# Changing a minibinder against acyl carrier protein

The target is acyl carrier protein from Actinomycetota: MDRAQVLAKVRGALAEALEISEDDIDEESRFAEDLDADSLDLVELLLEMEREYGFKVSDEEAAEVETVRDAVDLIMNKAS

The binder starts as: SRRRRRRRRRYIRIAELLNERLSDYAYRNGDDDDHDDDVVRYLFALDSLINYLRRRDDDDDDDDVDAVIELKLESFVAFVLRLD

Modelled complex:
């Protein structure tokens, strides 16, 4: 599984859900502070990725996700 | 409006994803009834919420109702994500 592909999927899903440009989304982007995403936005993303990649995220793991990098790393770790 | 339609779609999508995950859990553990009361209750609540949201007219938005929906979704998230 290619990390670059996962990052691209996450950026695309966030851009669509939040109605912002993919250009505004970097690995260092913080969901709450930089992207103005709330907890439901984050959960929606993680649940979509669970369905796509066939893993399950716990509430503890979701609570640790602060940045786009965190989300990508979680997906890579859980789906590998 | 566009923002209202997006918010409604978000609620429906999250509820559907939670229902799918909870239904899968119930299927895998269906013969083991140790947690059945809460699982059954949440499955019913999620299905009811989805049906309500699908029937609600796009122009019938109410900020007080949406706040209740968001609180319910947060509660469903907390429960469902704790399940294996």
């Amino acid at each position: 599984m290619d990390r670059a592909q996962v990052l691209a999927k996450v950026r695309g899903a966030l851009a669509e859900a939040l109605e912002i440009s993919e250009d505004d989304i970097d690995e260092e982007s913080r969901f709450a502070e930089d992207l103005d995403a709330d907890s439901l936005d984050l959960v929606e993303l993680l649940l979509e990725m669970e369905r796509e990649y066939g893993f399950k995220v716990s509430d503890e793991e979701a609570a640790e996700v602060e940045t786009v990098r965190d989300a990508v790393d979680l997906i890579m770790n859980k789906a590998s | 409006s566009r923002r209202r339609r997006r918010r409604r779609r978000r609620y429906i999508r999250i509820a559907e994803l939670l229902n799918e995950r909870l239904s899968d859990y119930a299927y895998r553990n269906g013969d083991d009834d140790d947690h059945d009361d809460d699982v059954v209750r949440y499955l019913f609540a999620l299905d009811s919420l989805i049906n309500y949201l699908r029937r609600r007219d796009d122009d019938d938005d109410d900020d007080d109702v949406d706040a209740v929906i968001e609180l319910k979704l947060e509660s469903f998230v907390a429960f469902v994500l704790r399940l294996d």

All structures and outcomes here are computed, not measured, and real binding may differ.

## 1. Leu17Arg + Arg21Asn

Suppose we claim that Leu17Arg + Arg21Asn binds better than the parent sequence, here the starting binder. Does the prediction agree?

No, predicted binding is far worse, with no reliable complex. The parent's Leu17, in the first helix, rests against the target's Leu47, Glu48 and Arg51. Its Arg21 forms a salt bridge with the target's Glu50 and a hydrogen bond to the Val57 backbone. Arginine may be repelled by Arg51, and asparagine is short and uncharged.

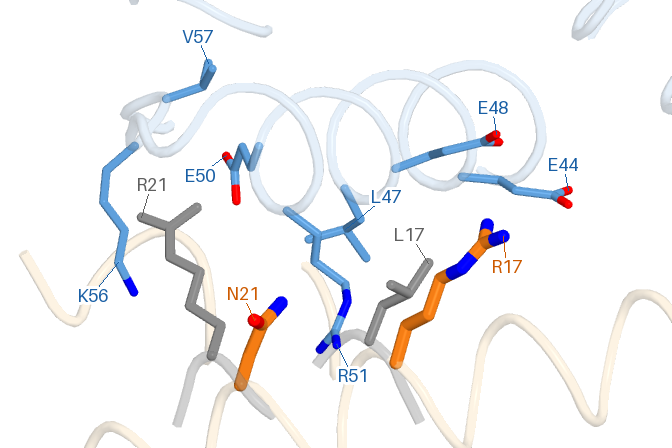
Leu17Arg + Arg21Asn near the target's Leu47, Glu50 and Arg51, with old side chains gray, new ones orange and target residues blue. The close-ups each come from a single predicted structure, whose polar contacts are dashed; the discussion ignores those that don't recur across predictions.

## 2. Ile14Val + Asp37Glu

Would Ile14Val + Asp37Glu outcompete the parent sequence?

Yes, it is predicted to, and it becomes the new parent. Valine gives up isoleucine's contact with the target's Leu40 but keeps Glu44, which the binder's Arg13 now also touches. Position 37, in the second helix, makes no lasting contact either way. A smaller residue may let the first helix settle better, though neither change is tested alone.

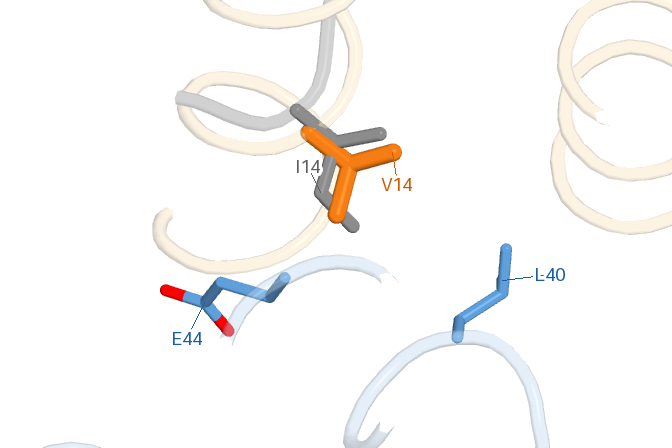
Ile14Val beside the target's Leu40 and Glu44.

## 3. Asp24Leu + Leu81Phe

Would Asp24Leu + Leu81Phe be worth keeping?

No, predicted binding declines. Position 24 loses a faint contact with the target's Lys56. In the third helix, Phe81 adds the target's Leu47 and Ala62 to Ser58 and Asp59, but loses leucine's backbone hydrogen bond with Asp59. The binder's Arg21 also stops packing against Glu50 and Lys56, so the ring may disturb its surroundings.

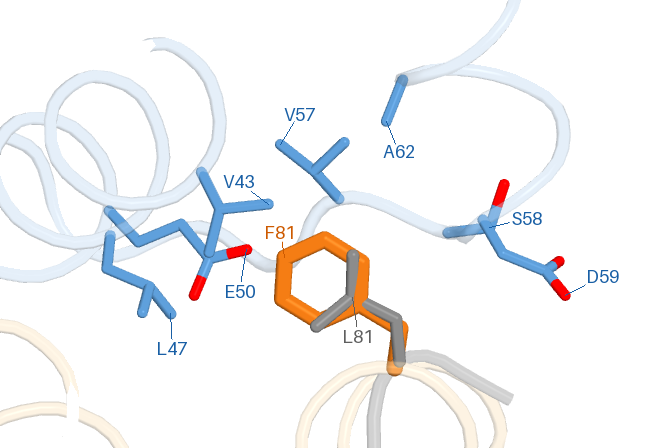
Leu81Phe among the target's Leu47, Ser58, Asp59 and Ala62.

## 4. Arg6Lys + Arg13Met

Is binding enhanced by Arg6Lys + Arg13Met?

No, it is predicted to be greatly diminished. Lys6 still touches the target's Glu19 but loses Leu18 and the hydrogen bond to the Ala17 backbone. Uncharged Met13 cannot keep the salt bridge to the target's Glu48. The binder's Leu17 and Glu20 also stop packing on Arg51, suggesting a shifted first helix.

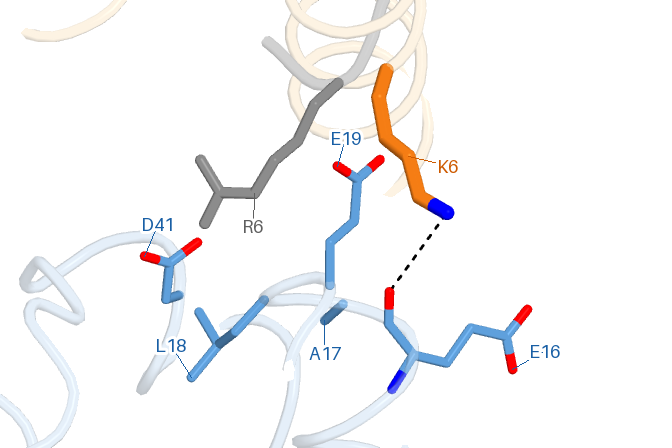
Arg6Lys beside the target's Ala17, Leu18 and Glu19.

## 5. Arg21Phe + Glu70Ala

Should Arg21Phe + Glu70Ala bind worse than the parent sequence?

Yes, far worse in the model, which finds no dependable placement. Phenylalanine can supply neither Arg21's charge for the target's Glu50 nor its hydrogen bond to Val57. Shortening Glu70, which lies against the target's Leu40, may add to the loss.

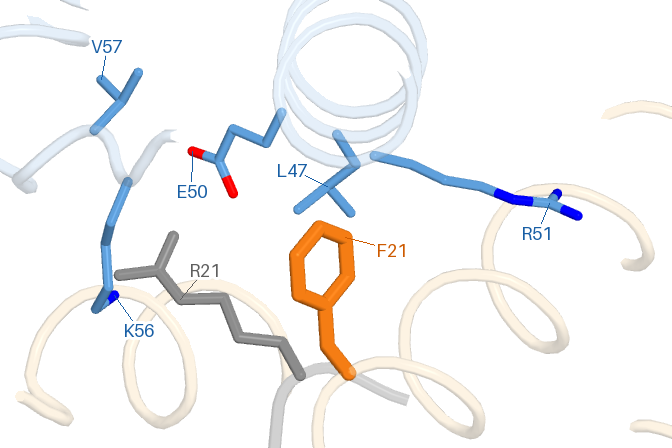
Arg21Phe near the target's Glu50, Lys56 and Val57.

## 6. Arg9Lys + Arg13Leu

What does Arg9Lys + Arg13Leu do to target engagement?

Engagement is expected to be much weaker. Lys9 stays positive yet loses the salt bridge to the target's Glu44. Leu13 only grazes Glu44 and has no charge for Glu48. The binder's Leu17 and Glu20 lose packing just as in candidate 4, suggesting that Arg13 steadies this stretch.

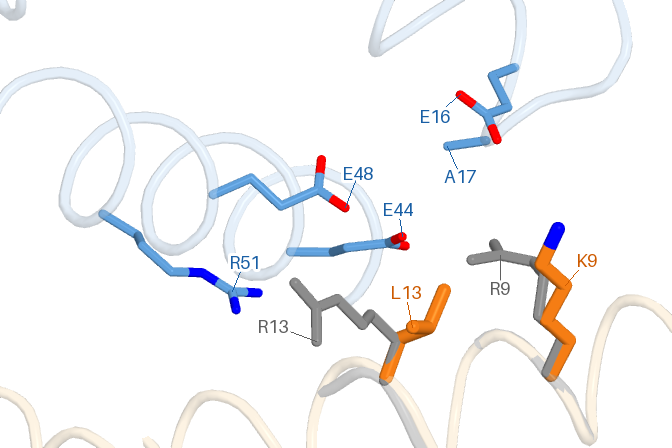
Arg9Lys + Arg13Leu near the target's Glu44, Glu48 and Arg51.

## 7. Leu17Phe + Arg21Ala

Would it be fair to call Leu17Phe + Arg21Ala a better binder than the parent sequence?

No, it is predicted to be far worse, and its position on the target is uncertain. A rigid ring may not fit where Leu17 lies among the target's Glu44, Leu47, Glu48 and Arg51, while alanine removes Arg21's polar bonds. Either could be responsible.

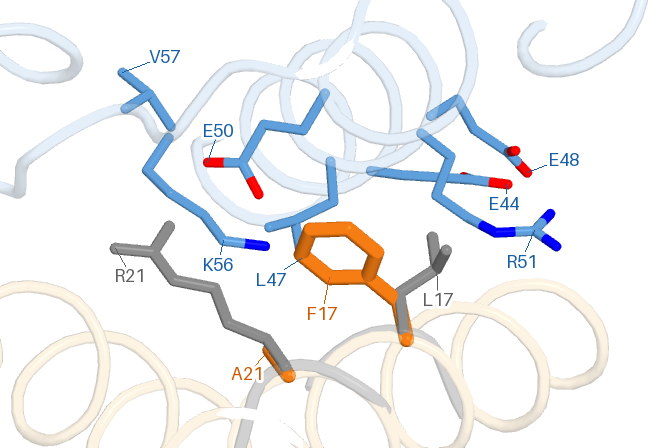
Leu17Phe + Arg21Ala laid onto the parent's pose, near the target's Leu47, Glu50 and Arg51.

## 8. Arg21Trp + Glu74Asn

Could Arg21Trp + Glu74Asn beat the parent sequence to the target?

It would be expected to lose badly, as no convincing complex emerges. Tryptophan is large but cannot form a salt bridge with the target's Glu50, so bulk seems no substitute for Arg21. The shorter Asn74 may also miss Leu40, which Glu74 touches.

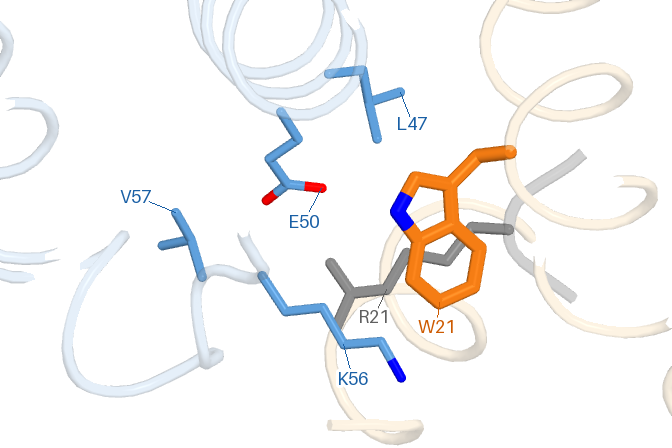
Arg21Trp near the target's Glu50, Lys56 and Val57.

## 9. Leu17Ile + Leu81Ser

If Leu17Ile + Leu81Ser were adopted, would it earn its place?

No, predicted binding falls sharply, without a trustworthy pose. Isoleucine is as hydrophobic as leucine but branches nearer the backbone, which could spoil the fit against the target's Leu47. Serine removes most of the side chain that meets Ser58 and Asp59.

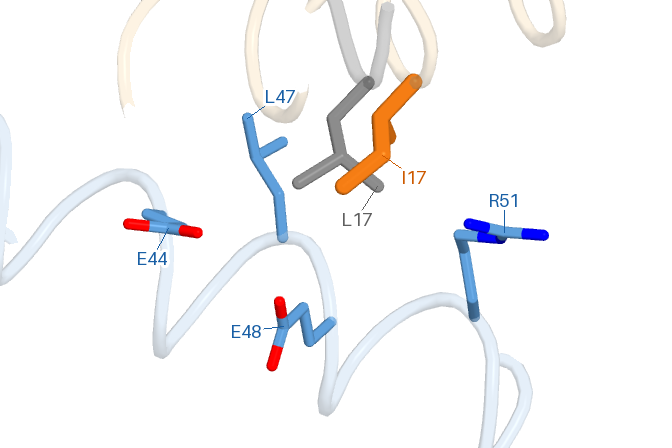
Leu17Ile facing the target's Glu44, Leu47, Glu48 and Arg51.

## 10. Asp24Tyr + Glu74Gly

Does Asp24Tyr + Glu74Gly strengthen binding?

No, modelled binding is diminished. Tyrosine, like aspartate, only brushes the target's Lys56. Gly74 loses the contact with the target's Leu40 and may loosen the third helix, making it the likelier cause.

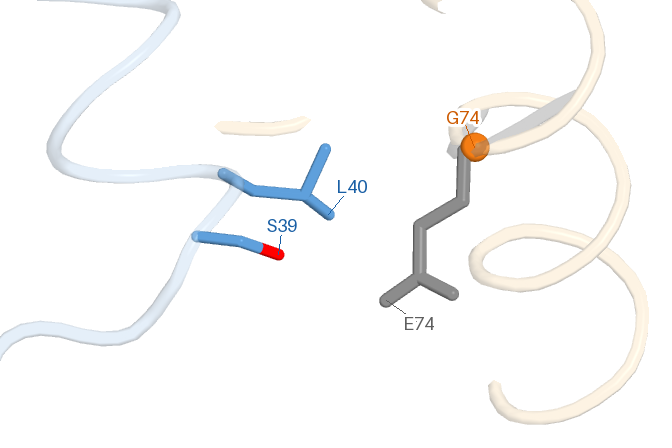
Glu74Gly beside the target's Ser39 and Leu40.

## 11. Asp24Glu + Val77Ala

In choosing what to keep, should we expect weaker binding from Asp24Glu + Val77Ala?

No, it is predicted to be about the same, and the parent sequence stays. The longer Glu24 forms a salt bridge with the target's Lys56, and Ala77 still touches Val43. Both changes may be neutral, or a gain may offset a loss.

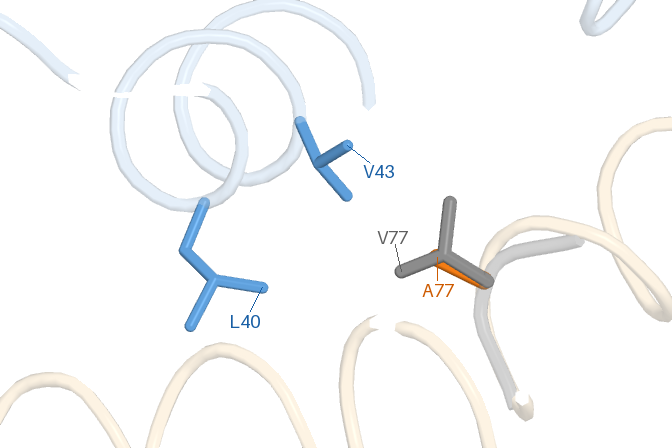
Val77Ala near the target's Leu40 and Val43.

## 12. Leu17Tyr + Asp24Leu

What consequence would Leu17Tyr + Asp24Leu have for engagement?

The prediction is far weaker engagement, with no settled binding arrangement. Candidate 3 also carries Asp24Leu and still docks, so suspicion falls on Tyr17, whose ring may be too bulky against the target's helix around Leu47.

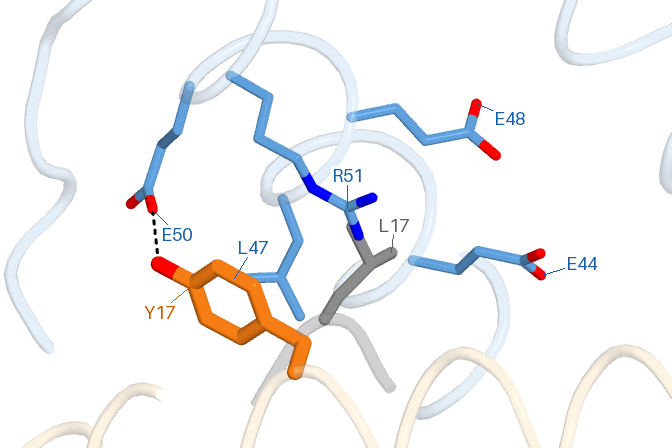
Leu17Tyr near the target's Leu47, Glu48 and Arg51.

## 13. Arg9Leu + Arg21Lys

Say Arg9Leu + Arg21Lys is claimed to improve on the parent sequence. Should we agree?

No, predicted binding is worse. Leu9 loses the salt bridge to the target's Glu44. Lys21 keeps the bridge to Glu50 but loses the Val57 hydrogen bond and the packing on Glu50 and Lys56. The binder's Leu81 also loses its backbone bond with Asp59. Positive charge seems to do only part of Arg21's job.

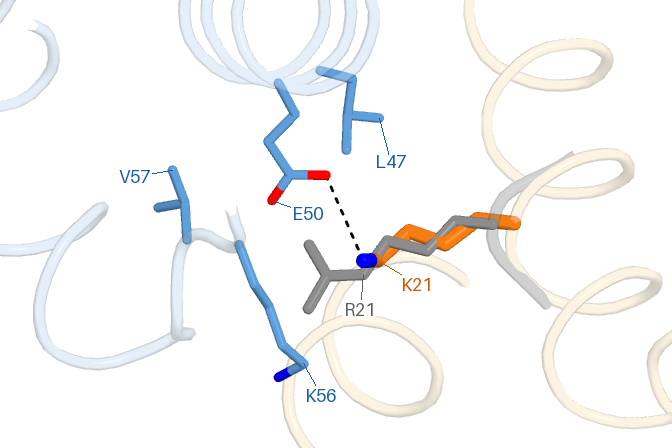
Arg21Lys near the target's Glu50, Lys56 and Val57.

## 14. Val14Met + Leu81Lys

Would Val14Met + Leu81Lys win a contest with the parent sequence?

No, it is predicted to lose by a wide margin. Met14 reaches the target's Leu40 and Val43 as well as Glu44. Lys81 leaves Ser58 and Asp59 to bond with Glu50 and the Val57 backbone, while the binder's Arg21 loses its Val57 bond and its packing on Glu50. The lysine appears to compete for Arg21's partners.

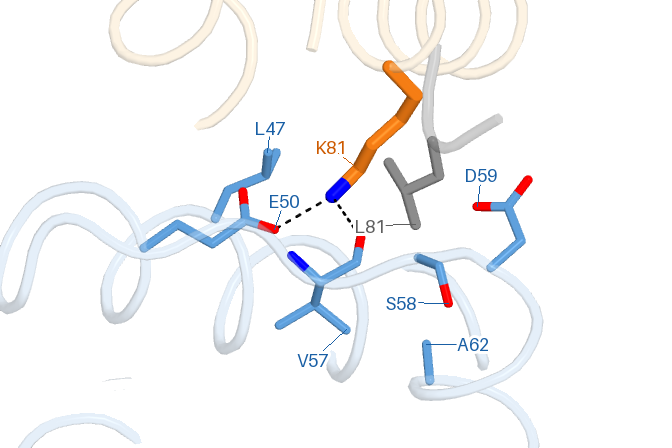
Leu81Lys near the target's Glu50, Val57 and Asp59.

## 15. Arg10Lys + Phe44Ala

Is Arg10Lys + Phe44Ala worth adopting?

Yes, predicted binding improves, and this becomes the parent sequence. Lys10 keeps the salt bridges to the target's Asp38 and Asp41 and the contact with Leu40, and adds packing on Asp41. The binder's Tyr11 now meets Leu40, although its Glu70 sits near the like-charged Asp38. Binder position 44, in the second helix, has no steady target contact before or after. The slimmer lysine may fit better, but an indirect effect of Ala44 is also possible.

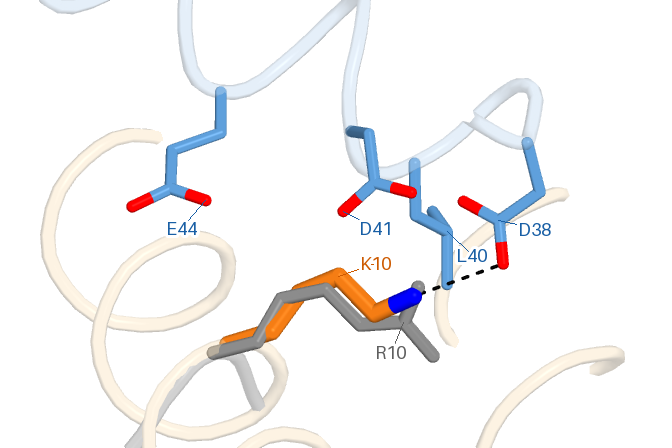
Arg10Lys among the target's Asp38, Leu40 and Asp41.

## 16. Glu20Asp + Leu81Asn

Does Glu20Asp + Leu81Asn enhance binding?

No, it is expected to diminish it. Asp20 keeps both packing and salt bridge with the target's Arg51. Asn81 hydrogen-bonds to Asp59 but loses Ser58 and the backbone-to-backbone bond. The binder's Arg21 loses its Val57 bond and its Leu17 slips off Arg51. As with phenylalanine and lysine, replacing Leu81 seems to unsettle Arg21.

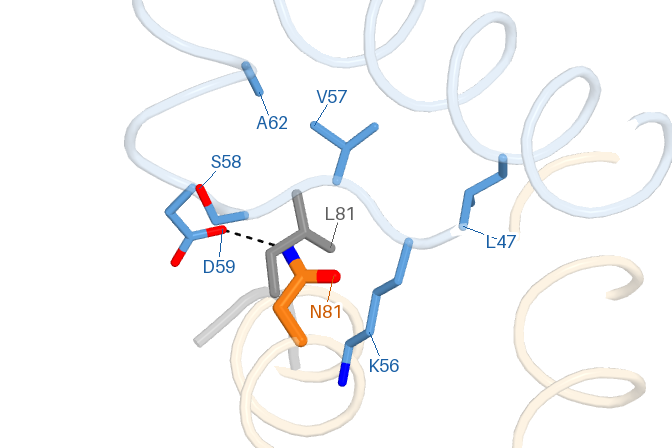
Leu81Asn near the target's Val57, Ser58 and Asp59.

## What does this target want from a binder?

The best design is candidate 15, carrying Arg10Lys + Ile14Val + Asp37Glu + Phe44Ala, and it is predicted to bind far better than the starting binder.

Its sequence is: SRRRRRRRRKYIRVAELLNERLSDYAYRNGDDDDHDEDVVRYLAALDSLINYLRRRDDDDDDDDVDAVIELKLESFVAFVLRLD

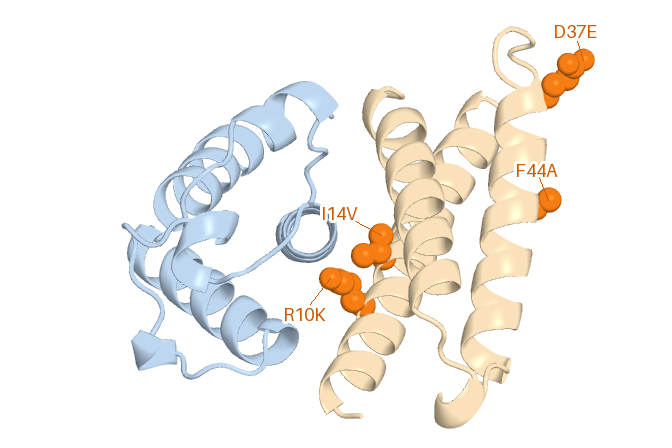
The final complex, with the target pale blue, the binder pale orange and side chains that differ from the start as orange spheres.

Because the changes come in pairs, preferences at single positions are inferences. The predictions favor a first helix that offers positive side chains to the target's acidic surface: Arg9 for Glu44, Lys10 for Asp38 and Asp41, Arg13 for Glu48, and Arg21 for Glu50. Arg6 and Arg21 also bond to the target's backbone, which lysine does not reproduce. An acidic residue at binder position 20 complements the target's Arg51.

For packing, the predictions favor a compact valine at binder position 14, leucine at 17 against the target's Leu47, and leucine at 81 beside Ser58 and Asp59. The binder's Tyr11, Leu73 and Glu74 cover the target's Leu40, while positions 24 and 77 appear to tolerate modest changes.

The predictions disfavor uncharged residues at 13 and 21, aromatic, charged or differently branched replacements at 17, glycine at 74, and substitutions at 81 that gain contacts at the expense of Arg21.